How can a small protein grip a helical surface on which hydrocarbon side chains lie among polar and charged ones? Covering the nonpolar groups releases water favorably, but every polar group buried along with them needs a new partner. Such a site occurs on the DUF507 domain-containing protein from Bacteria division TA06, and the binder considered here is a 120-residue nanobody. All structures and outcomes below are computed predictions, and none rests on a binding measurement.

The target sequence, which may be one domain of the protein: MTSPIDRLKEIVDATCEELRYGNVSRAEAEELVQNVRREAERLIPDQMETYDLIYEARFRRLIEQFIDSQTRERASES

The starting nanobody: QVQLQESGGGLVQAGGSLRLSCAASGSISPFLGMGWYRQAPGKQRELVAHSIDDGANIYADSVKGRFTISRDNAKNTVYLQMNSLKPEDTAVYYCNAIQDDDDFGLQQYWGQGTQVTVSS

The predicted pose of the binder on its target:
């Protein structure tokens, strides 16, 4: 049986991959991040302060680097 | 066991600078984040700055533009460059490191603290 933290790691990894490679919009990215946070609250409710510290910063960087940047690049190419 | 050793604290005049260091030992795994909290007498411990692996650096509003966090990955060491120090920066500064532990989830480790005193 997969532990709650192992399950969370799977969900976080899948979301990071989608943010990097999935060509999602900023709005779709925000929904993905919000969904991960809801799952985290279910899986590790007593560690959400630490979750927010680590993963808010990580997801913000990924969105800025891969989604906001790519959107601007595609717009300028067309 | 993970151990964090702070150094670089001391007494400094307002407007001066200090550089804090925190070396981590006893870990074979990388840290998800390393950073600094502080606690002044009679106050709650507060986040000062945190360097998040694969993420943005975090700063408290009160220190933005004056403090800079950095890491040396080869030495498992985090640094806090503190410039333009003010008396209200006086506190004990604690190093913090966070790891993902397969058995215990998101684990935090704390140093013993180093005193920073800023005189006017």
């Amino acid at each position: 049986m997969t532990s709650p933290i192992d399950r969370l790691k799977e969900i976080v990894d899948a979301t990071c991959e989608e943010l990097r490679y999935g060509n999602v919009s900023r709005a779709e990215a925000e929904e993905l991040v919000q969904n991960v946070r809801r799952e985290a609250e279910r899986l590790i409710p007593d560690q959400m302060e630490t979750y927010d510290l680590i993963y808010e910063a990580r997801f913000r960087r990924l969105i800025e680097q891969f989604i906001d940047s790519q959107t601007r690049e595609r717009a300028s190419e067309s | 066991q993970v151990q964090l050793q702070e150094s670089g604290g001391g007494l400094v005049q307002a407007g001066g600078s200090l550089r804090l260091s925190c070396a981590a030992s006893g870990s074979i795994s990388p840290f998800l984040g390393m950073g600094w909290y502080r606690q002044a007498p009679g106050k709650q411990r507060e986040l000062v700055a945190h360097s998040i692996d694969d993420g943005a650096n975090i700063y408290a509003d009160s220190v933005k533009g004056r403090f800079t966090i950095s890491r040396d990955n080869a030495k498992n060491t985090v640094y806090l460059q503190m410039n333009s120090l003010k008396p209200e920066d006086t506190a004990v500064y604690y190093c913090n490191a966070i790891q993902d532990d397969d058995d215990f989830g998101l684990q935090q480790y704390w140093g013993q603290g180093t005193q920073v005193t800023v005189s006017s």

Residues are numbered sequentially along each chain, without an antibody scheme. At the start, the binder's CDR1 and CDR2 loops cover target Leu53, Ile54 and Ala57, while CDR3 reaches target Lys9, Gln47, Thr50, Tyr51 and Tyr55. Each trial modifies the running best, initially this design, and is compared with it.

Trial 1, D54S in CDR2, gives a large predicted loss. Binder Asp54 has a backbone hydrogen bond with target Arg61, whereas the serine variant cannot be placed reliably on the target. Serine has the same backbone atoms, so the loss may reflect the missing negative charge near the arginine.

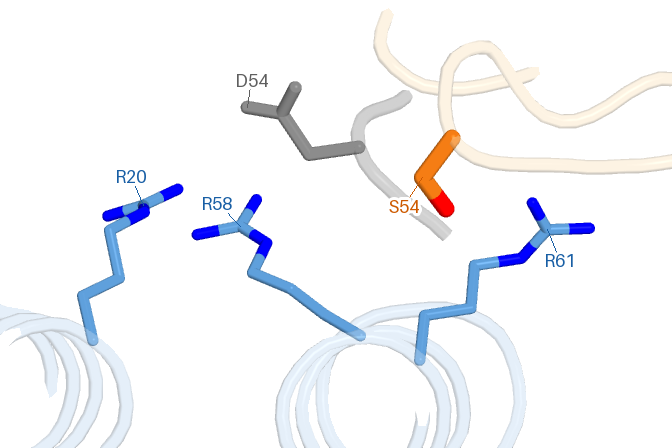
D54S is shown with the old side chain in gray, the new one in orange, and target Arg20, Arg58 and Arg61 in blue. Throughout, dashed lines are the polar contacts of just the one model drawn; some don't hold up in repeat predictions, and the text doesn't count them.

Trial 2 combines L32Y/I98V/D100L across CDR1 and CDR3 and is predicted to be damaging. Binder Leu32 and Ile98 both lie against target Ile54, and binder Asp100 forms a salt bridge with target Lys9. The substitutions reshape the nonpolar pair and remove the charge, but the variant's position is too uncertain to show which matters.

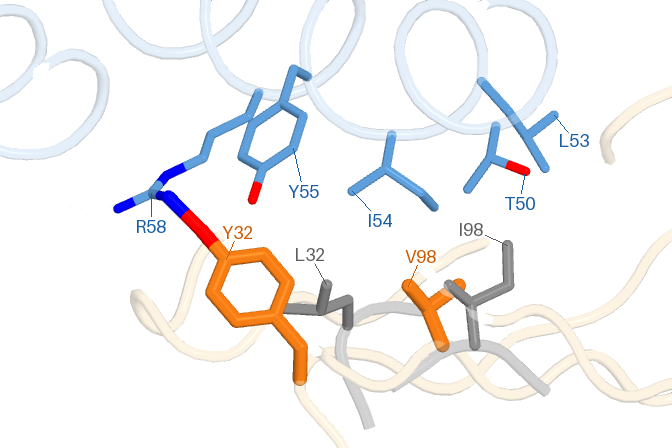
L32Y and I98V appear with target Thr50, Ile54 and Tyr55.

In trial 3, I52V/I58L/G105S is predicted to be deleterious. The two CDR2 isoleucines together cover target Leu53, Ile54 and Ala57, while CDR3 Gly105 grazes target Ile5 and Gln47. No dependable complex emerges afterward, which suggests that even conservative substitutions can combine to spoil a fit.

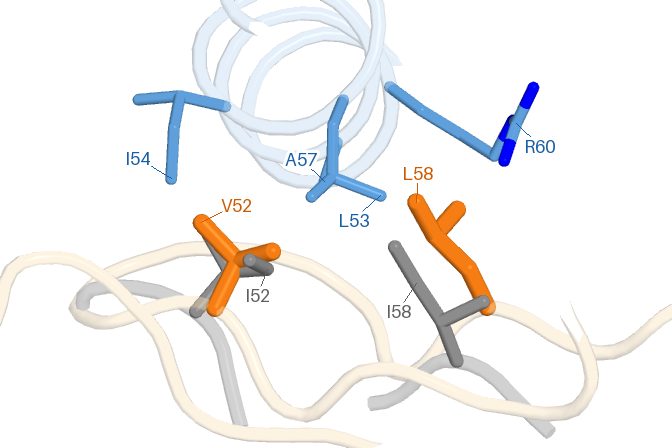
I52V and I58L are drawn with target Leu53, Ile54 and Ala57.

Trial 4 makes D54N, a predicted loss. Asparagine nearly matches aspartate in shape, yet the binding mode becomes uncertain, and with it the backbone bond to target Arg61. Both neutral replacements fare poorly, supporting the inference that charge matters here.

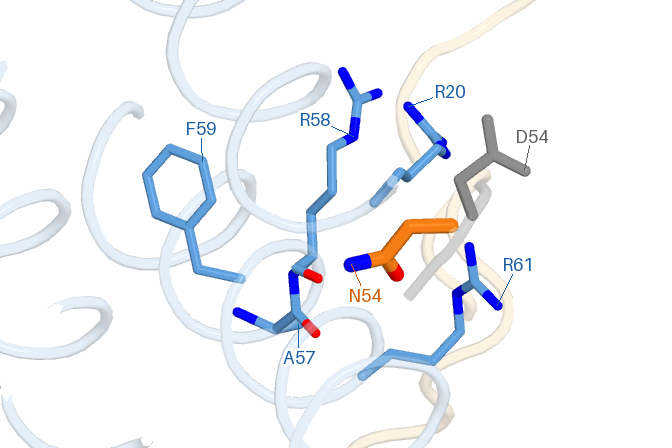
D54N is overlaid on the earlier pose, with target Arg20, Arg58 and Arg61.

For trial 5, I98S/G105A/L106I in CDR3, the predicted loss is large. Binder Ile98 rests on target Thr50 and Ile54, and binder Leu106 on Thr50, Tyr51 and Tyr55. Serine offers less nonpolar surface, alanine restricts the backbone, and isoleucine branches earlier than leucine. Any of these could explain why the variant finds no convincing orientation.

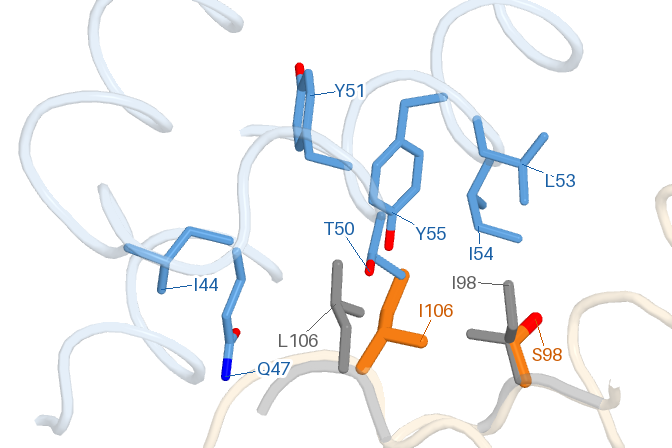
L106I and I98S are superimposed on the earlier pose, with target Thr50, Tyr51, Ile54 and Tyr55.

Trial 6, G55R/I98L/L106T, is predicted to be strongly damaging. CDR2 Gly55 lies at the edge of target Ala57 and Arg61, where an added arginine might be repelled. The other substitutions alter the CDR3 side chains around target Thr50. The new contacts cannot be trusted, so the cause remains open.

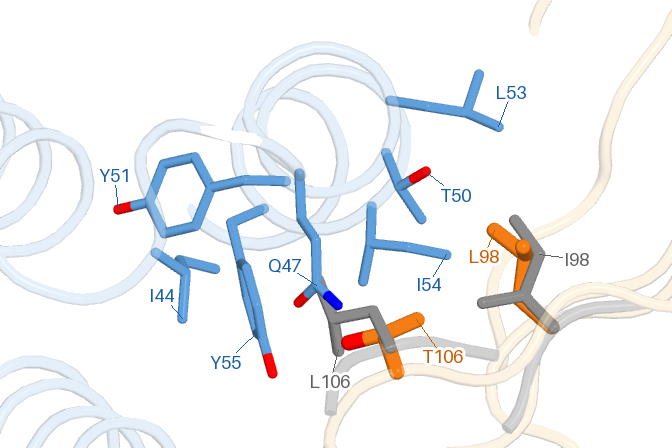
L106T and I98L are laid over the earlier pose, with target Thr50, Tyr51 and Ile54.

Trial 7 introduces L32F/G33R/I52S and brings a large predicted loss. All three original residues, from CDR1 and CDR2, meet target Ile54, the glycine only faintly. The variant has no reliable placement, perhaps because added bulk, charge and polarity suit this hydrocarbon patch poorly.

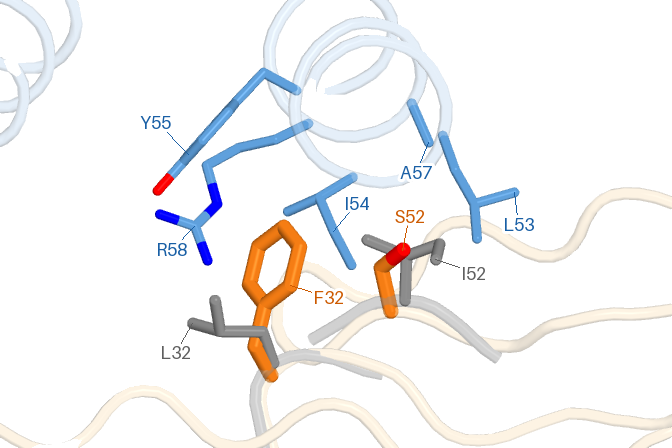
L32F and I52S are overlaid on the earlier pose, with target Leu53, Ile54 and Ala57.

Trial 8, Q108H in CDR3, produces a large predicted gain. Binder Gln108 hydrogen-bonds to target Thr50, and histidine keeps that bond while also resting against the threonine. Threonine carries both a hydroxyl and a methyl group, so a flat ring with polar nitrogens plausibly complements it better than a flexible amide. This variant becomes the running best.

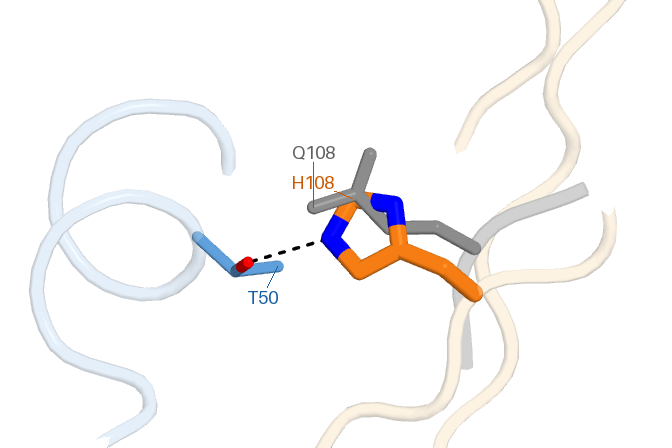
Q108H is shown beside target Thr50.

In trial 9, N57T in CDR2 is predicted to be highly deleterious. Neither side chain makes a persistent contact with the target, so the contacts do not explain the result. An effect of the branched threonine on loop shape is one possibility.

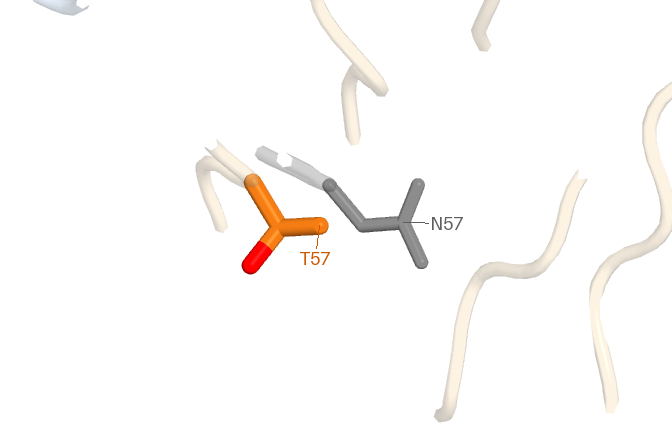
N57T is shown with no target residue close enough to draw.

Trial 10, Q107S in CDR3, carries a large predicted loss. Binder Gln107 only brushes target Gln47, and serine keeps no lasting contact. The neighboring binder Leu106 also loses its packing against target Tyr51, suggesting that the glutamine helps position the loop.

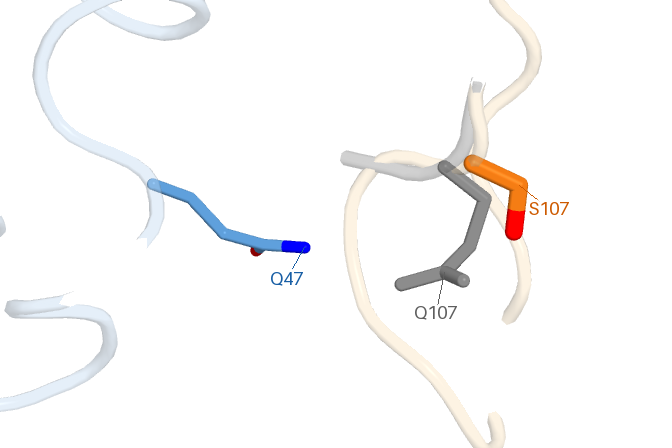
Q107S appears with target Gln47.

Trial 11 pairs F104Y/H108Q in CDR3 and is predicted to be damaging. Binder residue 104 retains its backbone hydrogen bond with target Gln47. The restored Gln108 still bonds to target Thr50 but lacks the ring's packing. Given trial 8, this reversal is the likelier cause, although tyrosine is not tested alone.

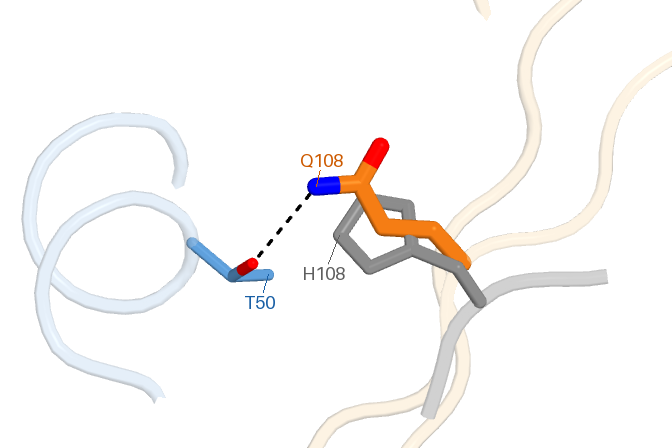
H108Q is drawn beside target Thr50.

Trial 12, D100S in CDR3, is predicted to be neutral. In the running best, binder Asp100 no longer has its initial salt bridge and merely skims target Lys9 and Tyr55. Serine makes similarly faint contact with target Ile5. There appears to be little to lose here, and the running best keeps its aspartate.

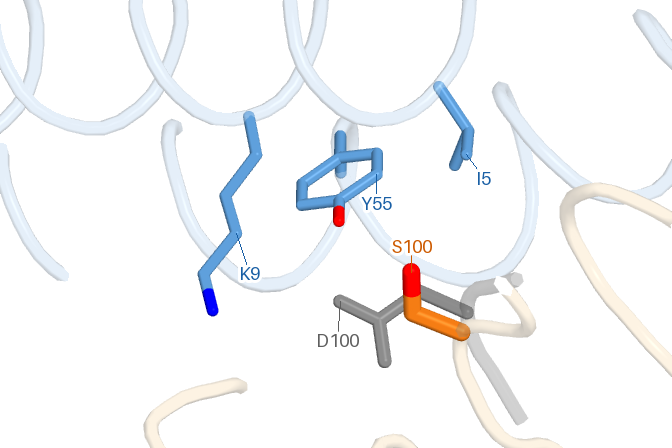
D100S is shown with target Ile5, Lys9 and Tyr55.

With I52W/I98V/D102P, trial 13 yields a large predicted loss. Both binder isoleucines contact target Ile54, while CDR3 Asp102 now lies against target Asp6 and has a backbone hydrogen bond with target Ser3. Tryptophan could crowd the surface, and proline could distort the loop, but the variant gives no credible complex in which to check either idea.

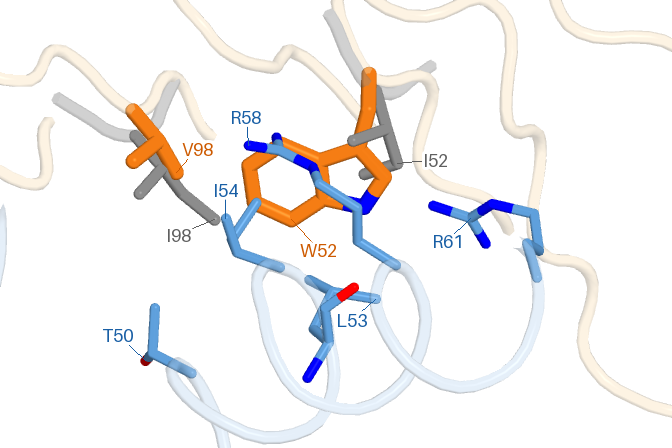
I52W and I98V are superimposed on the earlier pose, with target Thr50, Ile54 and Arg58.

In trial 14, F104N in CDR3 is predicted to be tolerated, leaving the running best unchanged. The backbone hydrogen bond with target Gln47 survives the exchange of a large aromatic ring for a small amide. This position therefore seems to contribute chiefly through its main chain.

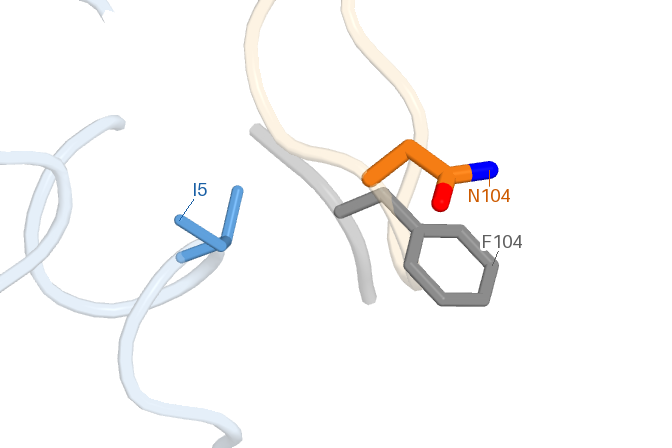
F104N appears with target Ile5.

Trial 15, I52D/A56G in CDR2, is predicted to be advantageous. Binder residue 52 trades nonpolar contact with target Ile54 for salt bridges to target Arg58 and Arg61. Binder Ala56 lies against Arg61, whereas glycine hardly reaches it. Elsewhere, binder Asp54 gains a salt bridge to target Arg20, binder Asp102 gains hydrogen bonding and packing with target Ser3, and binder Leu106 loses its hold on target Tyr51. Matching the arginine cluster with carboxylates is a plausible source of the gain, though glycine may help by making room. Both substitutions are carried forward.

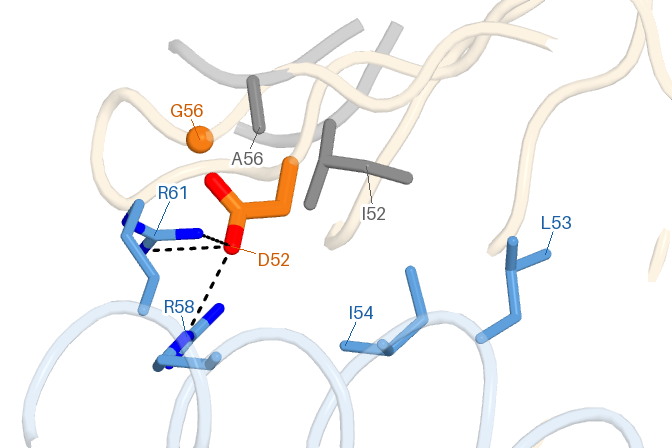
I52D and A56G are drawn with target Ile54, Arg58 and Arg61.

Trial 16 makes L32W in CDR1, which is predicted to be severely damaging. Binder Leu32 by now only grazes target Ile54, Tyr55 and Arg58. Tryptophan presses against target Ile5 and Tyr55, but binder Asp102 loses its bond and packing with target Ser3, along with its proximity to the like-charged target Asp6. The larger ring may displace CDR3, so a new contact must be weighed against its effects elsewhere.

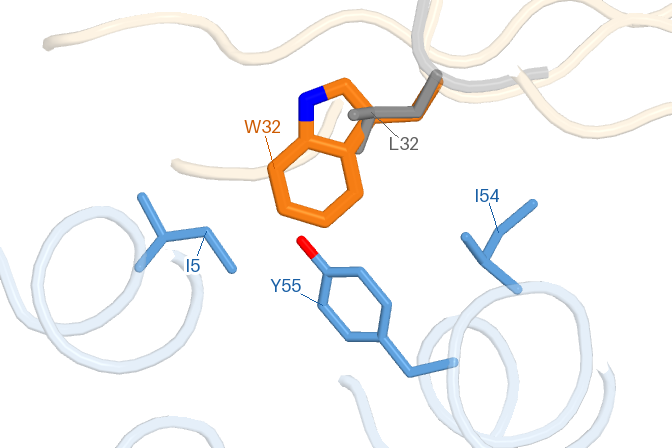
L32W is shown with target Ile5, Ile54 and Tyr55.

In trial 17, Q99R/F104V/L106F in CDR3 is predicted to be beneficial. Binder Leu106 contacts target Ile5, Ile44 and Thr50. Phenylalanine keeps these and the backbone bond with target Gln47, and extends its packing to Gln47, Tyr51 and Tyr55. Binder residue 99 has no stable target contact before or after, Val104 preserves its own backbone bond, and His108 loses its packing against target Thr50. An aromatic ring plausibly fills this tyrosine-lined region better, although no variant isolates its effect. All three substitutions enter the running best.

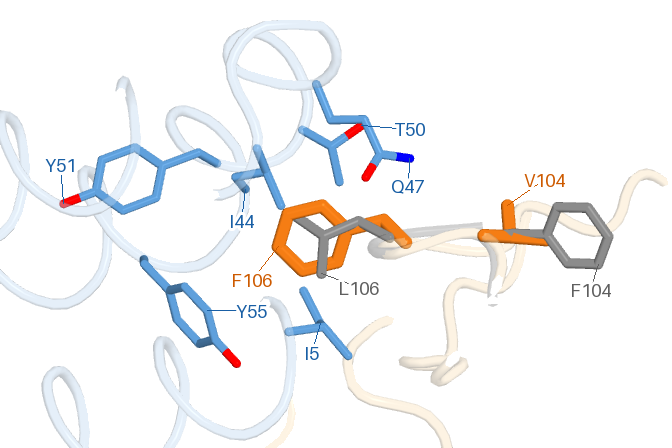
L106F and F104V appear with target Ile5, Ile44, Gln47, Thr50, Tyr51 and Tyr55.

Trial 18, H50S/G105S/F106G, results in a large predicted loss. CDR2 His50 rests on target Leu53, which serine scarcely reaches. In CDR3, glycine reduces the broad packing of Phe106 to faint contact with target Gln47 and Thr50. Binder residues 104 and 106 both lose their backbone bonds with Gln47, and binder Asp102 parts from target Ser3. Binder Ser105 now meets target Ile5, and binder Asp100 pairs with target Lys9, but these additions apparently cannot compensate.

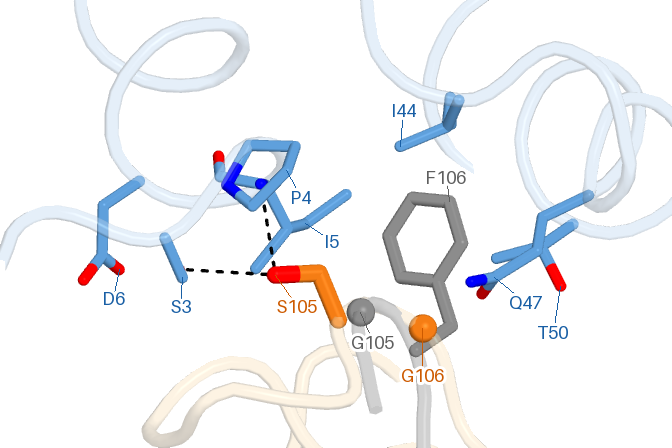
F106G and G105S are drawn with target Ile5, Ile44, Gln47 and Thr50.

The overall best is the design from trial 17, carrying I52D/A56G/Q99R/F104V/L106F/Q108H. It represents a large predicted gain over the start, and its interface is modelled with confidence.

Its sequence: QVQLQESGGGLVQAGGSLRLSCAASGSISPFLGMGWYRQAPGKQRELVAHSDDDGGNIYADSVKGRFTISRDNAKNTVYLQMNSLKPEDTAVYYCNAIRDDDDVGFQHYWGQGTQVTVSS

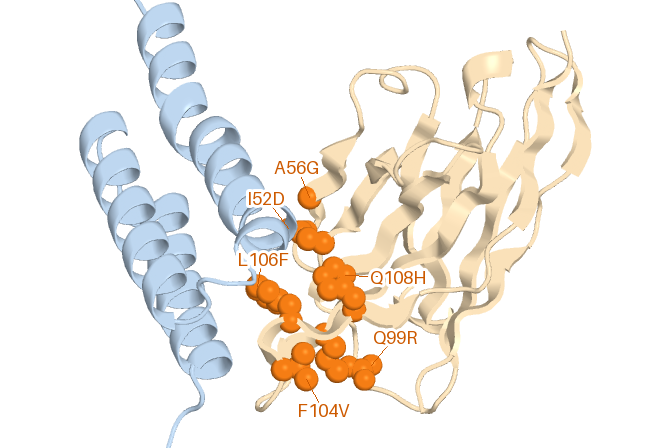
The final complex shows the target in pale blue and the binder in pale orange, with side chains that differ from the start as orange spheres.

For this target, the predictions favor a binder that meets the arginine cluster with acids and the nonpolar surface with closely fitted side chains. In CDR2, Asp52, Asp53 and Asp54 together pair with target Arg20, Arg58 and Arg61. Binder framework Leu47, with His50, Ile58 and Ile98, covers the helical stretch comprising target Thr50, Leu53, Ile54 and Ala57. In CDR3, the favored arrangement has a large hydrophobic residue such as phenylalanine at 106, histidine at 108 beside target Thr50, and backbone hydrogen bonds from 104 and 106 to target Gln47.

Binder positions 100 and 104 appear to allow some variation. The predictions disfavor neutralizing Asp54 or enlarging Leu32 to tryptophan and, on the weaker evidence of combined substitutions, replacing Ile98 or shrinking residue 106. They also favor keeping binder Asn57 and Gln107, which seem to matter despite having little or no contact with the target.